The target is a lipoprotein SmpA/OmlA domain-containing protein from Alphaproteobacteria.

Target sequence: MTAIRHRRPMFAALALAASLALAGCLHEDSKAEIVKKAEQATTKAELRAALGEPKTLNKVGPLEEWVYEASDGVVRFPILGDRVGPVVTGEKTKN

Starting antibody Fv, with heavy (HC) and light (LC) chains each numbered sequentially: VH: EVQLVQSGAEVKKPGSSVKVSCKASGGSFYLDPISWVRQAPGQGLEWMGVIVPLAGLIDYAQKFQGRVTITADESTSTAYMELSSLRSEDTAVYYCARGYLDENGKEYNYWGQGTLVTVSS VL: NFMLTQPHSVSESPGKTVTISCTRSSGSIGDYDVQWYQQRPGSAPTTVIYRNDKRPSGVPDRFSGSIDSSSNSASLTISGLKTEDEADYYCQSYDSSVSVVVFGGGTKLTVL

Here is the predicted structure of the unmutated complex.
Amino acid sequence: MTAIRHRRPMFAALALAASLALAGCLHEDSKAEIVKKAEQATTKAELRAALGEPKTLNKVGPLEEWVYEASDGVVRFPILGDRVGPVVTGEKTKN
Amino acid sequence: EVQLVQSGAEVKKPGSSVKVSCKASGGSFYLDPISWVRQAPGQGLEWMGVIVPLAGLIDYAQKFQGRVTITADESTSTAYMELSSLRSEDTAVYYCARGYLDENGKEYNYWGQGTLVTVSS
Amino acid sequence: NFMLTQPHSVSESPGKTVTISCTRSSGSIGDYDVQWYQQRPGSAPTTVIYRNDKRPSGVPDRFSGSIDSSSNSASLTISGLKTEDEADYYCQSYDSSVSVVVFGGGTKLTVL
Repeated sequence: MTAIRHRRPMFAALALAASLALAGCLHEDSKAEIVKKAEQATTKAELRAALGEPKTLNKVGPLEEWVYEASDGVVRFPILGDRVGPVVTGEKTKN
Repeated sequence: EVQLVQSGAEVKKPGSSVKVSCKASGGSFYLDPISWVRQAPGQGLEWMGVIVPLAGLIDYAQKFQGRVTITADESTSTAYMELSSLRSEDTAVYYCARGYLDENGKEYNYWGQGTLVTVSS
Repeated sequence: NFMLTQPHSVSESPGKTVTISCTRSSGSIGDYDVQWYQQRPGSAPTTVIYRNDKRPSGVPDRFSGSIDSSSNSASLTISGLKTEDEADYYCQSYDSSVSVVVFGGGTKLTVL
């Protein structure tokens, strides 16, 4: 039941408070964790709320691709208009 | 290099359907959007819809909703556009168009050669 | 949903400069990237400007694009006109959030 241990860097008093303010940015989620966090997101707003801003945003014609870095690779979300499509996981290799 | 090659011209009767193919080479077929655009004789360009093949994302222009079906076959890198319940005003050249990013991040839009569909009785 | 309005035709002499306008009817022209396509008679369109002001590889630098938010318009400018530039030109806007593609009505450029 310790699935959120990445969110417990609160062991030093004042430094921990500053670290807690940055905690979301300091934890490197796995691909599986990112996919789980975003599983209910179907719009850009929902995806941003679940995962924050993407590390890289790519545009290919009418397609946006939001890329998130994971501890074990990358997670890519294709977006057409406001609709988030099926997630694609992989290595850090650009196709 | 990116190329789009479309199926040949067709002559159809009103009320029938037509399915135009667009075979892509080069680039990443699964992430690259493929749009369908038509041009009636002497007229401008009219967007019909778009597919992102592997992502399964498809959108249609409202005017064609219910009459157009856009599909893709990743194994052959081919997109298809099917238009049903054809009328004489559907006579047009039908184009597919594709975008992609190369390794330098440049976006290109490539157009197929066009497919003339003539609808006459 | 908006319209993009272009002049029906423009003409200019070889060596001169022409500008083709593309005015958006509602919303802001700056909210979405504008592409420009060239279509010679009997040919498929080709892209001459994408993302407002960028040229694909192989398009001469005498083609340029711009956005003017005060007139709510995009412009394609062709300097040093050549007879081979005689074609129809279409602007196109794109809303990446809702996947709406809109073409302008087209402009016939005559080089006299």

All structures and binding effects here are computed predictions, not measurements.

## Round 1

The starting design, our first baseline, has no reliable pose to show what HC Leu57 or LC Tyr94 touches. HC L57W with LC Y94M improves predicted binding: agree or disagree?

Disagree; it is predicted to be about equal, and the baseline stands. The variant also lacks a reliable pose, so contacts offer no explanation.

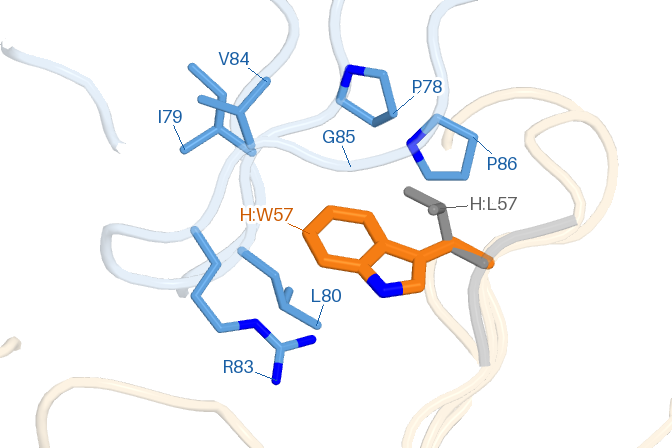
HC L57W near target Pro78, Leu80 and Pro86, with the old binder laid onto the new pose (old side chain gray, new orange, target blue). The close-ups each come from a single predicted structure, whose polar contacts are dashed; the discussion ignores those that don't recur across predictions.

## Round 2

LC Ser99, in CDR-L3, likewise has no assignable contacts. Does LC S99K help, hurt or make no difference?

It hurts predicted binding and is dropped. Lysine adds length and positive charge, but with the pose still uncertain, the cause is unclear.

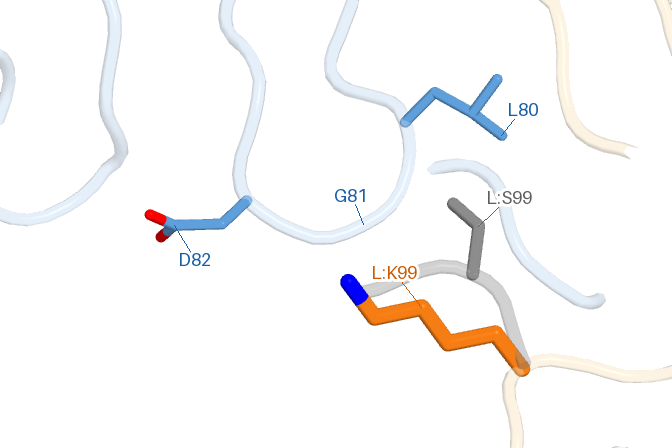
LC S99K beside target Leu80, Gly81 and Asp82.

## Round 3

HC Ala55 and Leu57 sit in CDR-H2, their partners unknown. Do HC A55Y and L57M strengthen binding?

Yes, predicted binding rises sharply, making this the baseline. In a now credible pose, HC Tyr55 rests against target Pro78, Pro86 and Val88, while HC Met57 lies across target Pro78, Leu80, Arg83, Gly85 and Pro86. An aromatic ring and a flexible nonpolar chain probably suit this largely hydrophobic patch, though neither mutation can be credited alone.

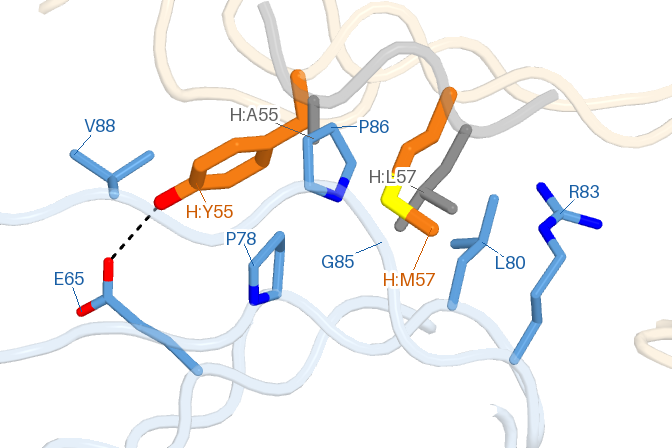
HC A55Y and L57M with target Glu65, Pro78, Leu80, Pro86 and Val88.

## Round 4

HC Lys106, in CDR-H3, makes no lasting target contact. HC K106E gives a better binder: agree or disagree?

Agree, it is predicted to bind better and joins the baseline. HC Glu106 has no stable partner either. Elsewhere, LC Val100 meets target Pro62, and HC Asp59 loses its salt bridge to target Arg83. The charge reversal may act at a distance; the contacts do not clearly explain the gain.

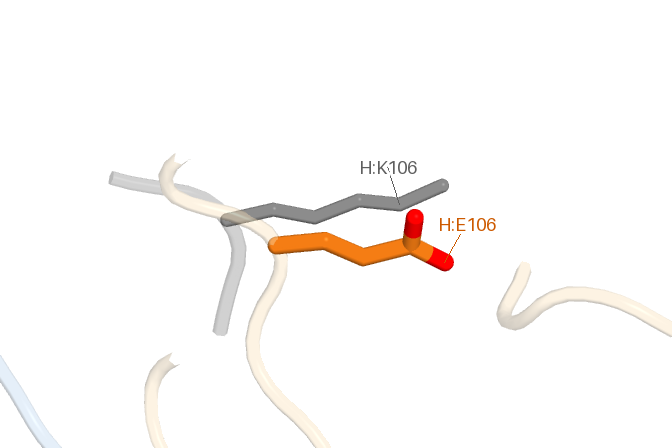
HC K106E, with no target residue near enough to draw.

## Round 5

HC Leu31 in CDR-H1 grazes target Leu63, and HC Tyr100 in CDR-H3 grazes target Val60. How would you rate HC L31D with Y100L: helpful, harmful or neutral?

Neutral in the prediction, so the baseline stays. The pose moves, with HC Asp31 brushing target Arg5 and HC Leu100 brushing target Lys59 and Val60. Trading marginal contacts for others probably changes little.

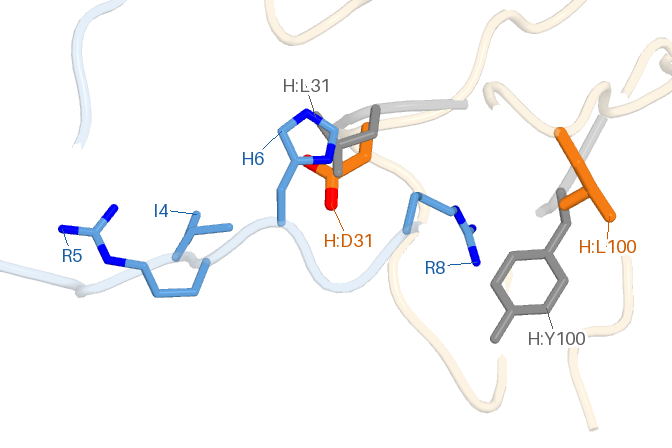
HC L31D and Y100L with target Ile4, Arg5, His6 and Arg8, the old binder laid onto the new pose.

## Round 6

HC Ile58 in CDR-H2 makes a backbone hydrogen bond to target Arg83, and LC Arg51 in CDR-L2 hydrogen-bonds to the backbone of target Lys59. Does HC I58V with LC R51M improve binding?

No, predicted binding weakens, and neither is kept. HC Val58 retains its bond, but LC Met51 has no lasting contact. The shifted pose gains contacts with target Lys44, Lys59 and Leu80 while separating HC Leu101 from target Val60. Methionine cannot replace arginine's hydrogen bond, a plausible but unisolated cause.

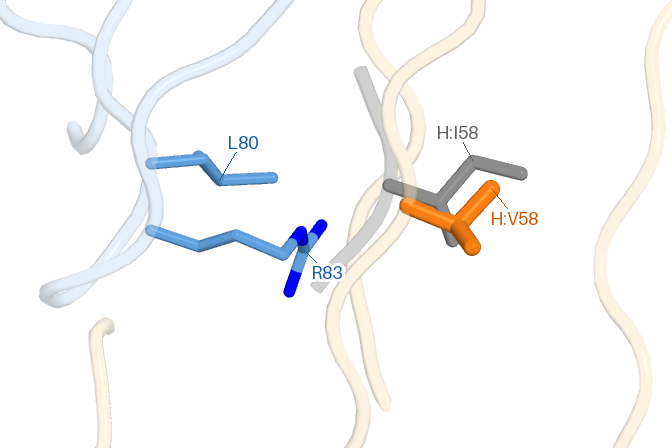
HC I58V near target Leu80 and Arg83, the old binder laid onto the new pose.

## Round 7

In the baseline, HC Tyr55 hydrogen-bonds to target Glu65 and rests against target Pro78 and Val88. The HC Y55F variant binds better: agree or disagree?

Disagree; it is predicted to bind worse, so tyrosine stays. The pose shifts, and HC Phe55 covers target Pro78, Pro86 and Val88 without the hydrogen bond. Since only the hydroxyl is removed, that bond likely matters.

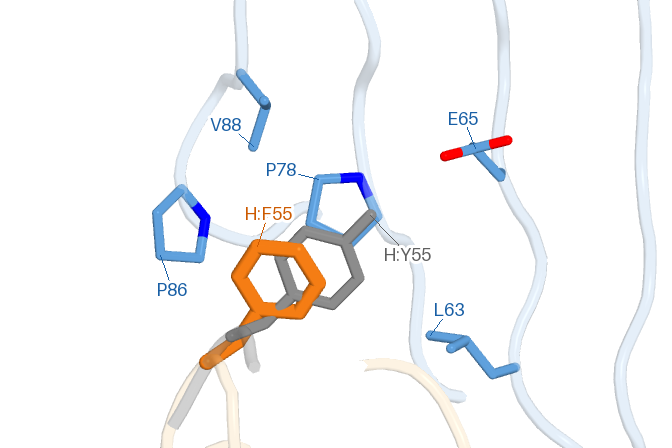
HC Y55F among target Leu63, Glu65, Pro78, Pro86 and Val88.

## Round 8

HC Met57 lies across target Pro78, Leu80, Gly85 and Pro86, while LC Ser96 in CDR-L3 contacts target Asp82. Is HC M57D with LC S96N helpful, harmful or neutral?

Very harmful to predicted binding, and both are discarded. No reliable pose remains. Burying aspartate's charge in a nonpolar patch is probably costly, although the LC mutation may contribute.

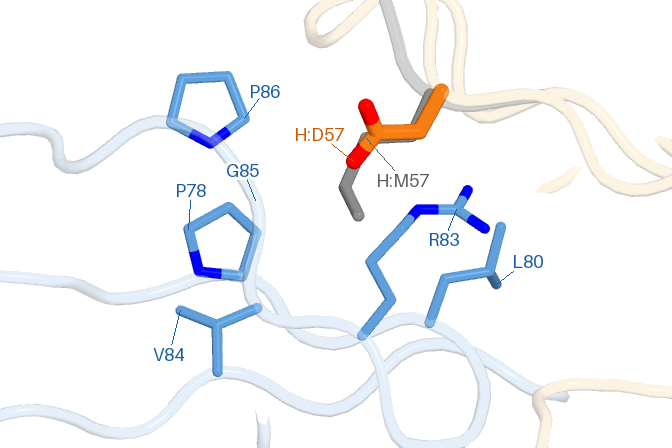
HC M57D laid onto the earlier pose, near target Pro78, Leu80, Gly85 and Pro86.

## Round 9

LC Asp33 in CDR-L1 forms a salt bridge with target Lys59, whose backbone accepts a hydrogen bond from LC Arg51. Do LC D33Y and R51W tighten binding?

No, modelled binding is worse, and the baseline holds. In an altered pose, LC Tyr33 has no stable partner and LC Trp51 only skims target Lys59. Bulky aromatics seem poor substitutes for these polar contacts, though their separate effects are unknown.

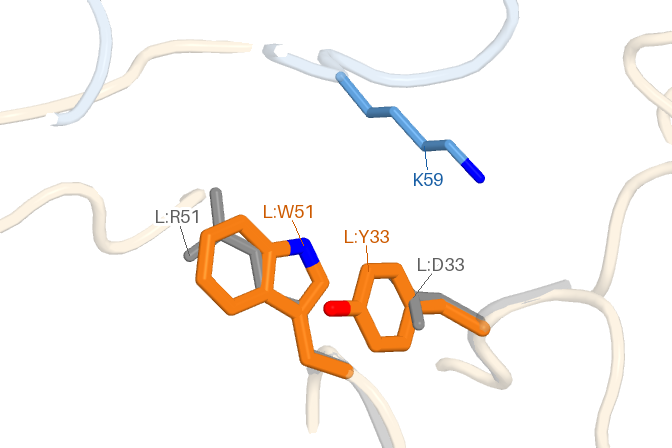
LC D33Y and R51W around target Lys59, the old binder laid onto the new pose.

## Round 10

Neither HC Tyr30 in CDR-H1 nor HC Leu54 in CDR-H2 consistently touches the target. HC Y30R with L54Y beats the baseline: agree or disagree?

Agree, predicted binding improves, and both carry forward. HC Arg30 forms a salt bridge with target Glu65, while HC Tyr54 grazes target Val88. The bridge may outweigh repulsion from nearby target Arg76, but neither mutation is tested alone.

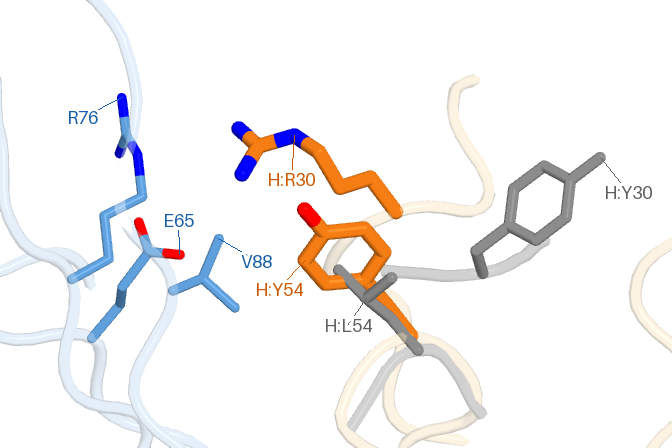
HC Y30R and L54Y with target Glu65, Arg76 and Val88.

## Round 11

HC Glu103 in CDR-H3 has no regular partner. LC Tyr94 in CDR-L3 lies against target Gly61 and Pro62, hydrogen-bonding to that glycine's backbone. Does HC E103P with LC Y94F help, hurt or change nothing?

It hurts predicted binding, so both are dropped. LC Phe94 keeps the packing without the bond, and HC Pro103 remains unengaged. The missing hydroxyl or a loop stiffened by proline could be responsible.

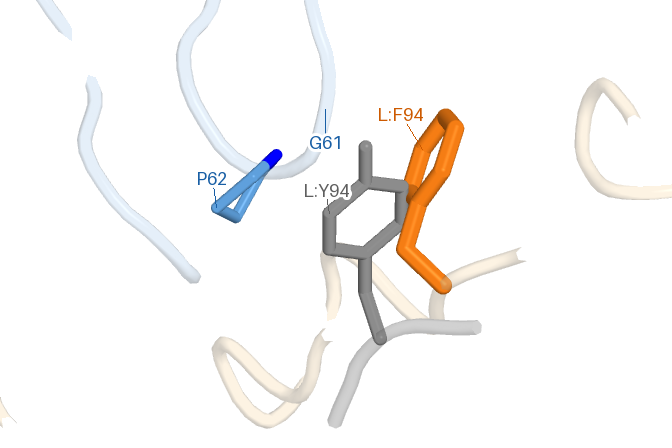
LC Y94F against target Gly61 and Pro62.

## Round 12

HC Tyr55 bonds to target Glu65 and covers target Pro78 and Val88, while LC Val101 in CDR-L3 skims target Pro62. Does HC Y55K with LC V101Y increase binding?

No, predicted binding falls steeply, and the baseline is unchanged. HC Lys55 packs only against target Pro86. LC Tyr101 settles on target Pro62, and the HC gains contacts with target Leu63, Pro86 and Val87. These apparently cannot replace the ring and hydroxyl of HC Tyr55, though the LC mutation may share the blame.

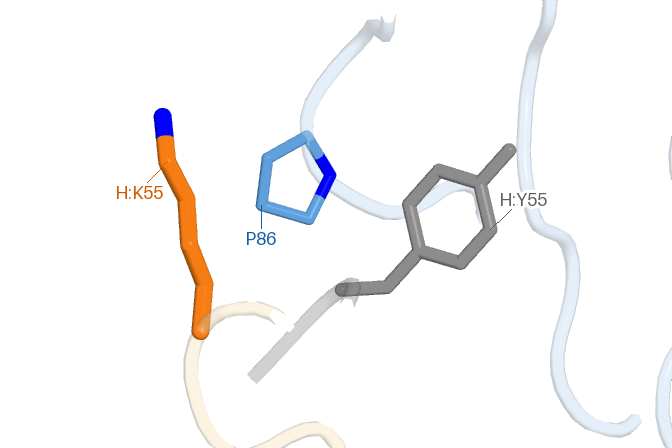
HC Y55K beside target Pro86, the old binder laid onto the new pose.

## Round 13

HC Leu31 now leans on target Glu65, and HC Met57 spans target Pro78, Leu80, Gly85 and Pro86. How do HC L31N and M57Q rate together: helpful, harmful or neutral?

Strongly harmful in the prediction, and neither is retained. The pose becomes uncertain. Because HC position 31 tolerates aspartate in round 5, the likelier cause is glutamine, which resembles methionine in size but brings a polar amide to a hydrophobic surface.

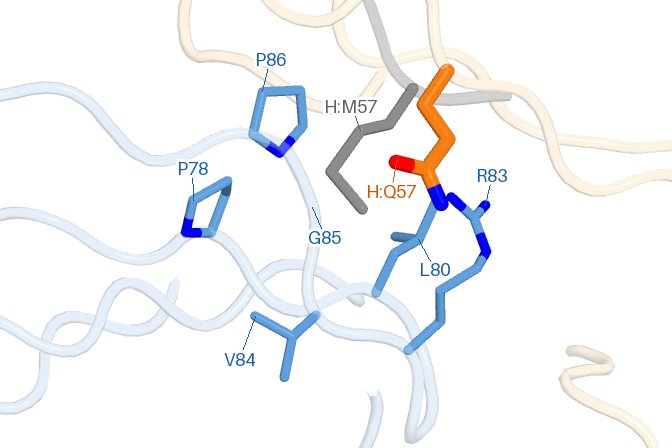
HC M57Q laid onto the earlier pose, near target Pro78, Leu80, Gly85 and Pro86.

## Round 14

In CDR-H3, HC Tyr100 brushes target Val60, and HC Leu101 sits against target Asn58 and Val60. HC Y100K with L101F makes a better binder: agree or disagree?

Disagree; it is predicted to bind far worse and is set aside. HC Lys100 still brushes target Val60, and HC Phe101 contacts target Asn58, Lys59 and Val60. However, the pose moves, and LC Arg51 and Tyr94 lose their hydrogen bonds to the target backbone. Extra bulk or positive charge near target Lys59 may displace the binder.

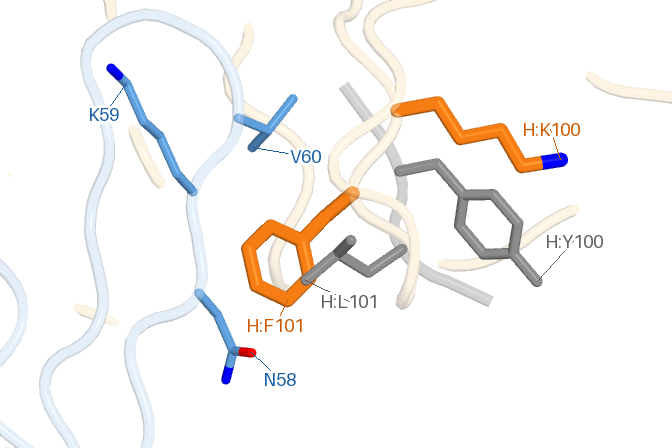
HC Y100K and L101F with target Asn58, Lys59 and Val60.

## Round 15

HC Pro33 in CDR-H1 rests on target Val60 and Pro62, and LC Asp33 has its salt bridge to target Lys59. Does HC P33L with LC D33E improve binding?

Yes, predicted binding goes up, and both enter the baseline. HC Leu33 keeps the same partners, while LC Glu33 only grazes target Lys59. HC Arg30 gains packing against target Glu65 and Arg76, as does HC Leu31 against target Asn58. HC Glu107 and LC Tyr94 lose hydrogen bonds to the backbone of target Gly61. A better-seated CDR-H1 may outweigh the lost polar contacts, though the mutations' effects cannot be separated.

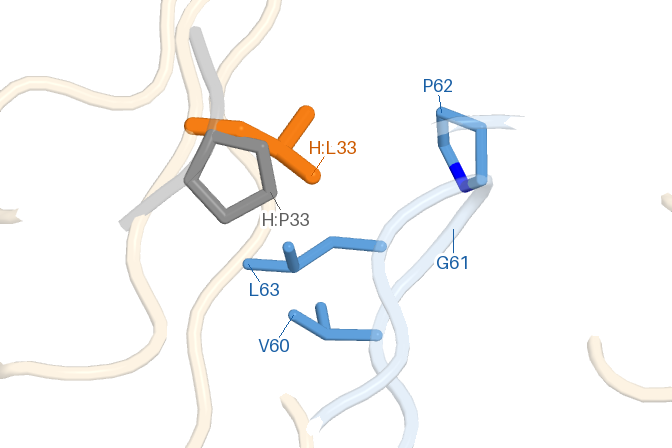
HC P33L beside target Val60, Gly61, Pro62 and Leu63.

## What the predictions favor

The best design carries HC Y30R, P33L, L54Y, A55Y, L57M and K106E with LC D33E. It has a confidently modelled interface and is predicted to bind far better than the start.

Its sequence: VH: EVQLVQSGAEVKKPGSSVKVSCKASGGSFRLDLISWVRQAPGQGLEWMGVIVPYYGMIDYAQKFQGRVTITADESTSTAYMELSSLRSEDTAVYYCARGYLDENGEEYNYWGQGTLVTVSS VL: NFMLTQPHSVSESPGKTVTISCTRSSGSIGDYEVQWYQQRPGSAPTTVIYRNDKRPSGVPDRFSGSIDSSSNSASLTISGLKTEDEADYYCQSYDSSVSVVVFGGGTKLTVL

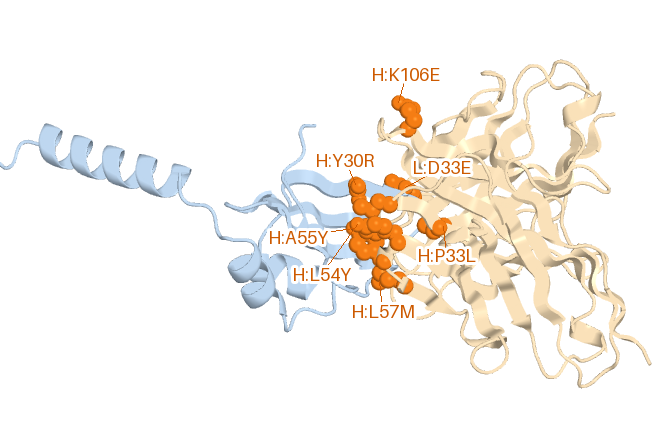
The final complex, with the target pale blue, the binder pale orange and side chains that differ from the start as orange spheres.

The predictions favor CDR-H2 covering the hydrophobic patch around target Pro78, Leu80, Pro86 and Val88. HC position 55 does best with tyrosine, whose ring packs while its hydroxyl reaches target Glu65, and HC position 57 with flexible, nonpolar methionine. HC Val50 and Val52 add packing on target Leu80.

Around this core, the favored design pairs HC Arg30 with target Glu65 and sets leucines at HC positions 31, 33 and 101 along the target stretch from Asn58 to Glu65. LC Tyr94 covers target Gly61 and Pro62, and LC Arg51 donates a hydrogen bond to the backbone of target Lys59. Glutamate is preferred to lysine at HC position 106. The salt bridge to target Lys59 and the hydrogen bonds to target Gly61 appear expendable when packing improves elsewhere.

The predictions argue against removing the hydroxyl of HC Tyr55. Less certainly, since these mutations come in pairs, they disfavor polar or charged residues at HC position 57, lysine at HC position 55, replacing LC Arg51, and combining positive charge with extra bulk at HC positions 100 and 101.